# Mutations in a minibinder against ribonuclease P protein component 3

Target, ribonuclease P protein component 3 from Pyrolobus fumarii (possibly a single domain of it): MCIKPRTRRDAGDLAALAALTNIGGVAVEVNDDDWGFVRRVFEDAGLTVLRRVTIEVRKAGDVPRVASEARKKGYDIVAVLPLSDEAARYAARDERVDLVVVRPGMARLVDSSQAGLHRMGGGAVELQVTPLLSQKQGFRTLMVVSRRAVAYSVPLVVSSCATTMWEFIPPRSIEALLSALGVPENYAKAFTYSHPWSIARRRMRRD

Starting design, a 79-residue minibinder: MKKPKKEELNKLLKKIKKLLLKNPDAFGMSEEDVDSLIKQLQKMIDDAYDNDDASDEAIKMFDNILDDLEEDVDASEKK

Computed backbone of the complex, before any changes:
């Protein structure tokens, strides 16, 4: 489950909520100054904490450099937010990149070519529910991408990425949302549980 | 959240439900699918109950959802 606490108080609120939802772990994205505090807050709530970063990349040629830098800094989960289709394609095949974040207007990216690239890299496309629903075309993107991931067998991760406690959407509610949007039950469970776990597990076991 | 903001969210939710039920082919959603979606959106309203800043963000979010759906209906009618 992706969580991006806006403040240290929000981290406390989100940790309490996440602990109540029977999830085992969180991928937390915060600035460097807050990391130590926020990690402790979530660990004290009984959650496994992975350190996450999202890197905006426009040029495909920059992906190897930024991915390598993120791994050297010790992030557990590396996500690329591509500002071009070429960057999205390159990031998908790069083994150092765990997640390719979809923005509104990028639904066509989710095709059989992207599926093949993710098979090479081992990562997935990511839908961030809370940020998408707060943007124009966000709901359409959520609906269209989730359906296309089924149709083209693209590995997909769907999480809340909440910044405050009210934005937090538990995994069971995300699964129910996907089912309501026409995603078959087995895929809705995979996108919410199995795929995120597979991504997290490969980074934890290699320590 | 304050009662007037909760009422505004509930009004937006009713508009979303009505639009989805009126246009089942445009969205590929059964009546059961619509009911499930509305329950999830209602839960978001209930969870935002005691936070005014969260209430403003939820209103913006549901307004965006309604706008997206209205655009899709307009696009469908041009076909």
């Amino acid at each position: 489950m992706c969580i991006k606490p806006r403040t240290r108080r929000d981290a406390g609120d989100l940790a309490a909520l996440a602990a109540l939802t029977n999830i085992g772990g969180v991928a937390v994205e915060v600035n460097d100054d807050d990391w130590g505090f926020v990690r402790r807050v979530f660990e004290d709530a009984g959650l496994t904490v992975l350190r996450r970063v999202t890197i905006e990349v426009r040029k495909a040629g920059d992906v190897p450099r930024v991915a390598s830098e993120a791994r050297k800094k010790g992030y557990d989960i590396v996500a690329v937010l591509p500002l071009s289709d070429e960057a999205a394609r390159y990031a998908a095949r790069d083994e150092r990149v765990d997640l390719v974040v979809v923005r509104p207007g990028m639904a066509r990216l989710v095709d059989s070519s992207q599926a093949g690239l993710h098979r090479m890299g081992g990562g997935a496309v990511e839908l961030q529910v809370t940020p998408l629903l707060s943007q124009k075309q966000g709901f359409r993107t959520l609906m269209v991408v989730s359906r296309r991931a089924v149709a083209y067998s693209v590995p997909l991760v769907v999480s809340s990425c909440a910044t405050t406690m009210w934005e937090f959407i538990p995994p069971r509610s995300i699964e129910a949302l996907l089912s309501a949007l026409g995603v078959p039950e087995n895929y809705a469970k995979a996108f919410t549980y199995s795929h995120p776990w597979s991504i997290a597990r490969r980074r934890m076991r290699r320590d | 959240m304050k009662k007037p903001k909760k009422e505004e969210l509930n009004k937006l939710l009713k508009k979303i439900k009505k639009l989805l039920l009126k246009n089942p082919d445009a969205f590929g959603m059964s009546e059961e699918d619509v009911d499930s979606l509305i329950k999830q959106l209602q839960k978001m309203i209930d969870d935002a109950y005691d936070n005014d800043d969260a209430s403003d963000e939820a209103i913006k979010m549901f307004d965006n959802i309604l706008d997206d759906l209205e655009e899709d209906v307009d696009a469908s009618e041009k076909k």

The site on the target is mostly helical. It offers nonpolar side chains (L133, F139, M143, W166, I169, A176, L177 and A180), the basic R140 and R147, and the acidic E167. A loop from Q135 to Q137 leads into the helix that begins at G138.

All structures and outcomes described here are model predictions, and none comes from an experiment. Each mutant is made from the running best and compared with it. Mutated positions always belong to the binder.

## Mutant 1: D to N at position 33, A to G at position 54, D to A at position 68

Together, these mutations are predicted to be helpful, and the mutant becomes the running best. The starting design has no reliable placement on the target, whereas this one settles into a pose. Binder N33 lies at the fringe of target R147, S179, A180 and G182, binder G54 grazes target W166, and binder A68 brushes target L133 to Q135. Removing negative charge may matter, but such faint contacts do not explain the gain.

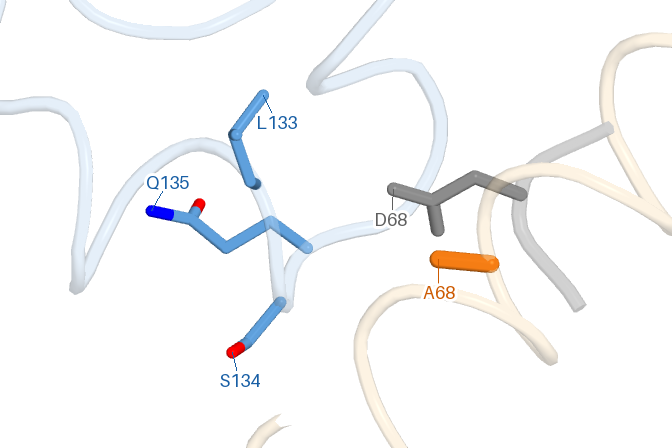
D to A at position 68, with the old binder laid onto the new pose, the old side chain gray, the new one orange, and target L133, S134 and Q135 blue. Only one of the repeated predictions is pictured each time, with dashes for its possible hydrogen bonds; only those that persist from model to model count as bonds in the text.

## Mutant 2: F to Y at position 27, G to D at position 28, A to M at position 68

This set is predicted to be very harmful and is dropped. In the running best, binder loop residue F27 rests against target M143, and binder G28 makes a backbone hydrogen bond to target R147. The mutant cannot be placed reliably. The added hydroxyl, the loss of a flexible glycine or the extra bulk at position 68 could each be responsible.

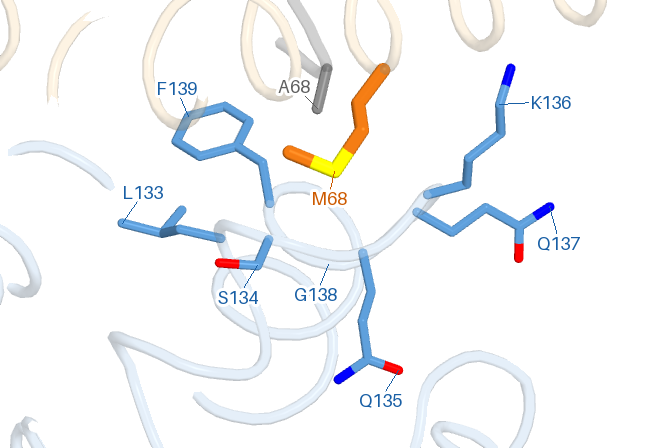
A to M at position 68, beside target L133 through F139.

## Mutant 3: K to T at position 60

Threonine here is predicted to be very harmful, so lysine stays. Binder K60, in helix 3, has no persistent contact with the target, yet the mutant lacks a dependable pose. The contacts offer no explanation, although β-branched threonine generally suits a helix less well than lysine.

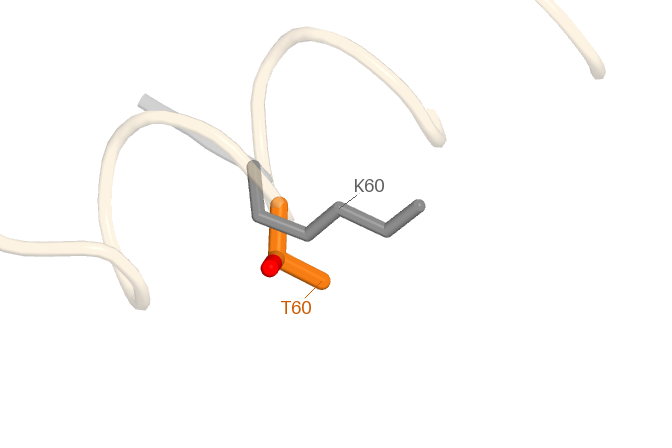
K to T at position 60, with no target residue near enough to draw.

## Mutant 4: M to W at position 61

The mutation is predicted to be harmful and is not kept. Binder M61, in helix 3, lies against target E167, and with tryptophan the placement becomes uncertain. The rigid ring may be hard to accommodate in this particular background.

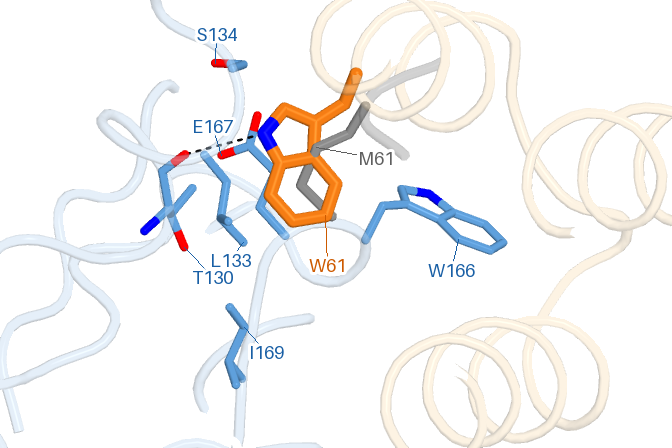
M to W at position 61, among target T130, L133, S134, W166, E167 and I169.

## Mutant 5: F to L at position 27, M to A at position 61, D to E at position 72

The combination is predicted to be severely harmful and is discarded. All three original residues touch the target: F27 at target M143, M61 at target E167, and D72 through a hydrogen bond to the backbone of target Q137. No trustworthy pose remains. Smaller nonpolar side chains and a longer acid could each disturb the fit.

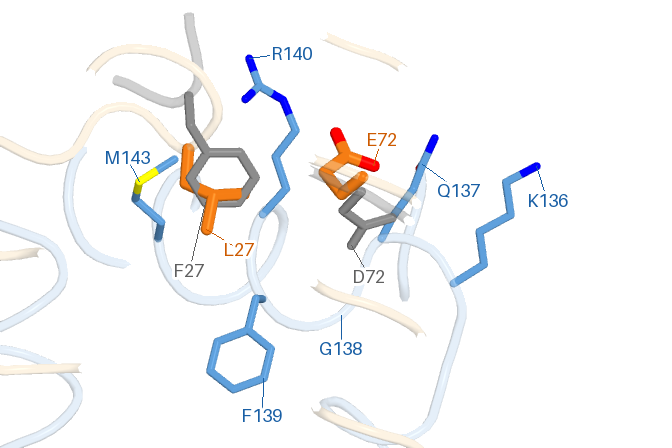
D to E at position 72 and F to L at position 27, with the mutant laid onto the earlier pose near target K136 through R140 and M143.

## Mutant 6: A to L at position 26, I to V at position 65, E to A at position 71

These mutations are predicted to be very harmful, and the running best stands. Beforehand, binder I65 sits against target L133 and F139, binder E71 forms a salt bridge with target K136, and binder A26 skims target R140. Afterward, the pose is unresolved. Reduced nonpolar packing and the missing charge are plausible causes, but their effects are not separated.

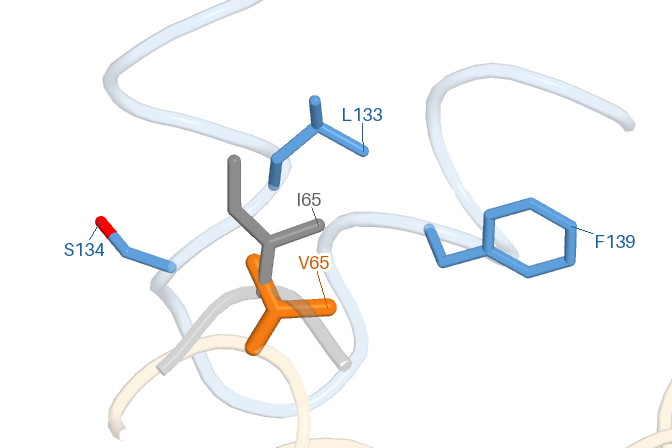
I to V at position 65, near target L133, S134 and F139.

## Mutant 7: M to F at position 44

Phenylalanine is predicted to be strongly harmful, so methionine remains. Binder M44, in helix 2, nestles against target I169 and L177, while the mutant finds no clear placement. Both side chains are nonpolar, which suggests that shape or flexibility matters here.

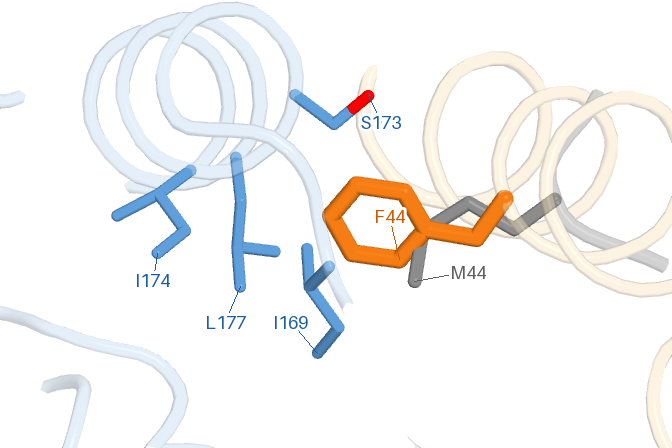
M to F at position 44, near target I169, S173, I174 and L177.

## Mutant 8: Q to V at position 40

This mutation is predicted to be harmful and is set aside. Binder Q40, in helix 2, leans on target A176 and L177, and valine leaves the pose in doubt. Those nonpolar neighbors should suit valine, so the contacts do not readily account for the loss.

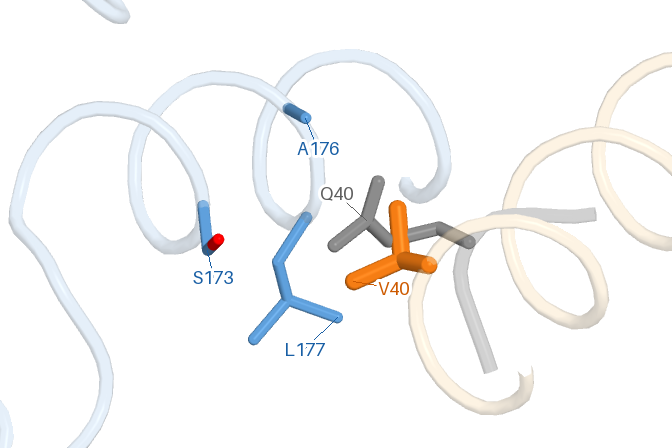
Q to V at position 40, near target S173, A176 and L177.

## Mutant 9: N to S at position 51, M to W at position 61, A to D at position 68

This combination is predicted to be helpful, and all three mutations are carried forward. The pose shifts. Binder S51 rests on target W166, which asparagine only grazed. Binder W61 keeps the contact with target E167, reaches target L133 and I169, and hydrogen-bonds to target S134. Binder D68 hydrogen-bonds to the target backbone from Q137 to R140, at the start of a helix, where free amide groups typically welcome a carboxylate.

Elsewhere, binder F27 leaves target M143 and takes over from binder G28 in bonding to target R147. Binder Q40 loses target L177, and binder E57 comes up against target E167.

Tryptophan alone was harmful in mutant 4, and D68 was present in the unplaced starting design. The benefit therefore seems to depend on the residues acting together.

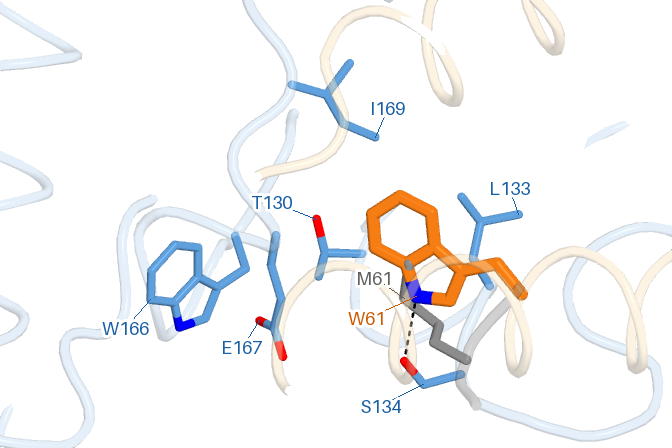
M to W at position 61, with the old binder laid onto the new pose among target T130, L133, S134, W166, E167 and I169.

## Mutant 10: K to R at position 43

The swap is predicted to be harmless but brings no gain, and it is not adopted. Binder K43, in helix 2, only brushes target S173, and arginine makes no lasting contact. Keeping the same charge at the edge of the interface apparently changes little.

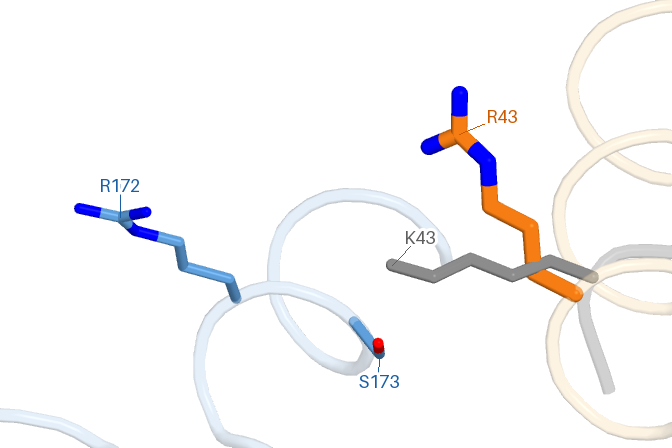
K to R at position 43, near target R172 and S173.

## Mutant 11: N to K at position 33

Lysine is predicted to be harmful, so asparagine stays. Binder N33, in helix 2, lightly touches target S179, A180 and G182. Lysine hydrogen-bonds to the backbone of target S179 and lies against target A180. These closer contacts do not explain the setback, though confining a charge without an acidic partner may carry a cost.

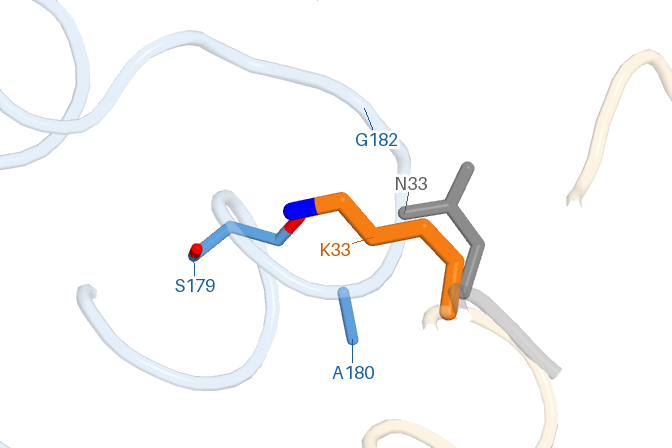
N to K at position 33, near target S179, A180 and G182.

## Mutant 12: D to E at position 53

The longer acid is predicted to be helpful and joins the running best. Both versions of this helix 3 residue lie against target W166, and binder N64 now also meets target Q135. Glutamate's greater reach and stronger helix preference may seat the helix better.

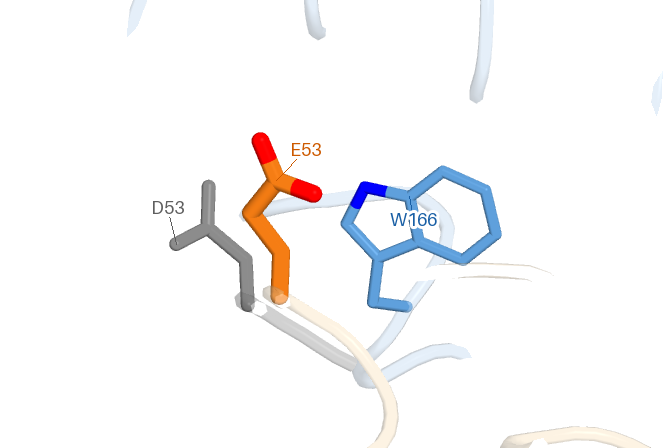
D to E at position 53, beside target W166.

## Mutant 13: E to V at position 57

Valine is predicted to be very helpful and is kept. Binder E57, in helix 3, holds a negative charge close to target E167. Valine preserves that packing without the charge, and binder W61 gains a contact with target T130. Relief of repulsion is the likely reason for the large gain.

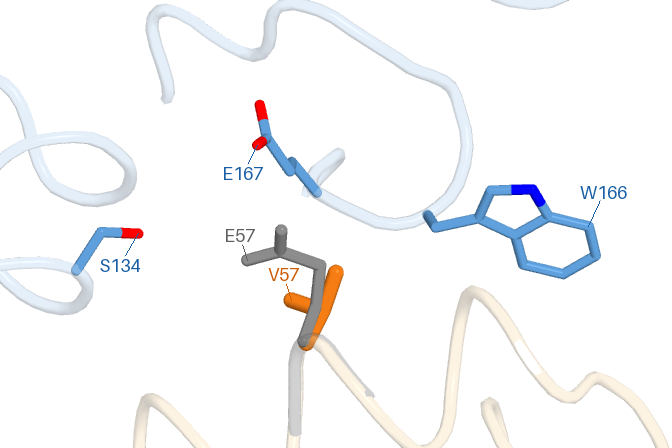
E to V at position 57, near target S134, W166 and E167.

## Mutant 14: S to L at position 51

This mutation is predicted to be very harmful, and serine is retained. Either residue in this binder loop contacts target W166, but with leucine, binder V57 loses touch with target E167. The bulkier side chain may push the start of helix 3 away or alter the loop's shape.

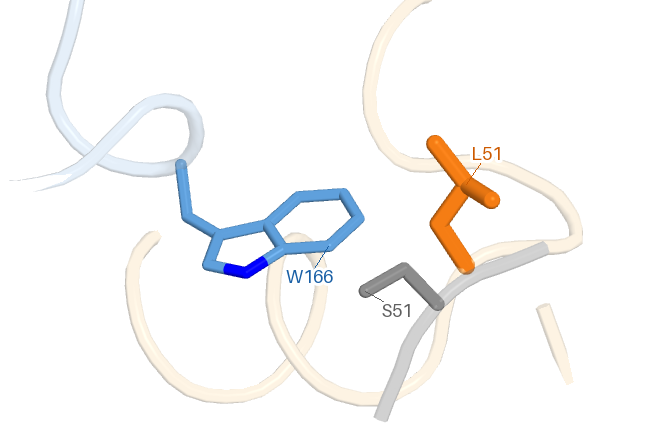
S to L at position 51, beside target W166.

## Mutant 15: E to K at position 32, Q to V at position 40, K to E at position 43

Overall, these helix 2 mutations are predicted to be neutral, leaving the running best unchanged. Neither residue at position 32 holds a contact with the target. Binder V40 keeps target A176 and adds target L177. However, the hydrogen bond that binder K43 now makes to target S173 fades to a light touch with glutamate, and binder W61 loses target T130. Gains and losses may cancel. Compared with mutant 8, the result suggests that tolerance of V40 depends on context.

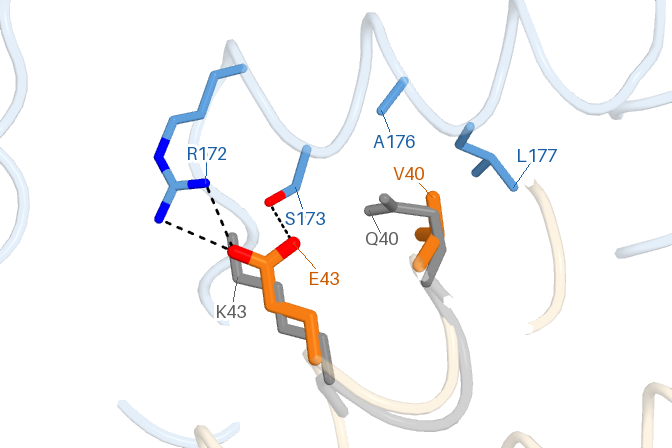
Q to V at position 40 and K to E at position 43, near target R172, S173, A176 and L177.

## The final design

Mutant 13 is the best overall: MKKPKKEELNKLLKKIKKLLLKNPDAFGMSEENVDSLIKQLQKMIDDAYDSDEGSDVAIKWFDNILDDLEEDVDASEKK

It differs from the start at N33, S51, E53, G54, V57 and W61, with position 68 back at its original aspartate. It is predicted to be far better than the starting design, and its interface is modelled with confidence.

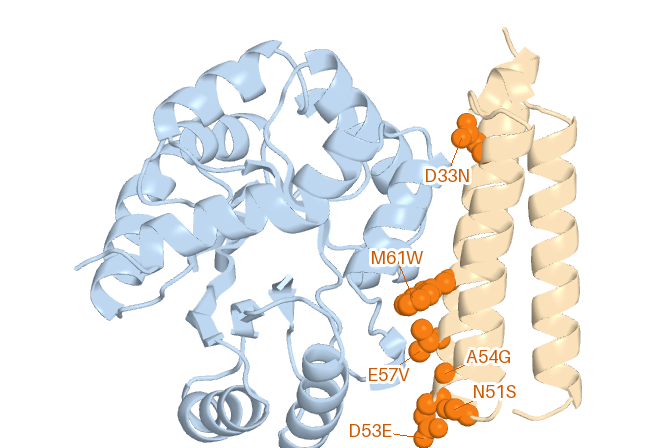
The final complex, with the target pale blue, the binder pale orange and the side chains that differ from the start as orange spheres.

## What this target wants from a binder

The predictions favor an interface carried mainly by binder helix 3. In the company of S51 and D68, a large aromatic residue at position 61 spans target T130, L133, S134, E167 and I169. Nonpolar binder I65 and L69 cover target F139, and binder N64 bonds to the backbone of target L133 and S134. Acids fit at position 68, facing the backbone of target Q137 to R140, and at positions 71 and 72, pairing with target R140. Position 57, beside target E167, favors uncharged valine, while target W166 is best met by serine at position 51 and glutamate at position 53.

Binder helix 2 lends support, with S36, L37, Q40 and K43 meeting target A180, F139, A176 and S173, respectively. Binder F27 adds a backbone hydrogen bond to target R147.

The predictions disfavor an acid at position 57, bulky leucine at position 51 and lysine at position 33. They also disfavor phenylalanine at position 44 and threonine at position 60, both tried only before the pose shifted.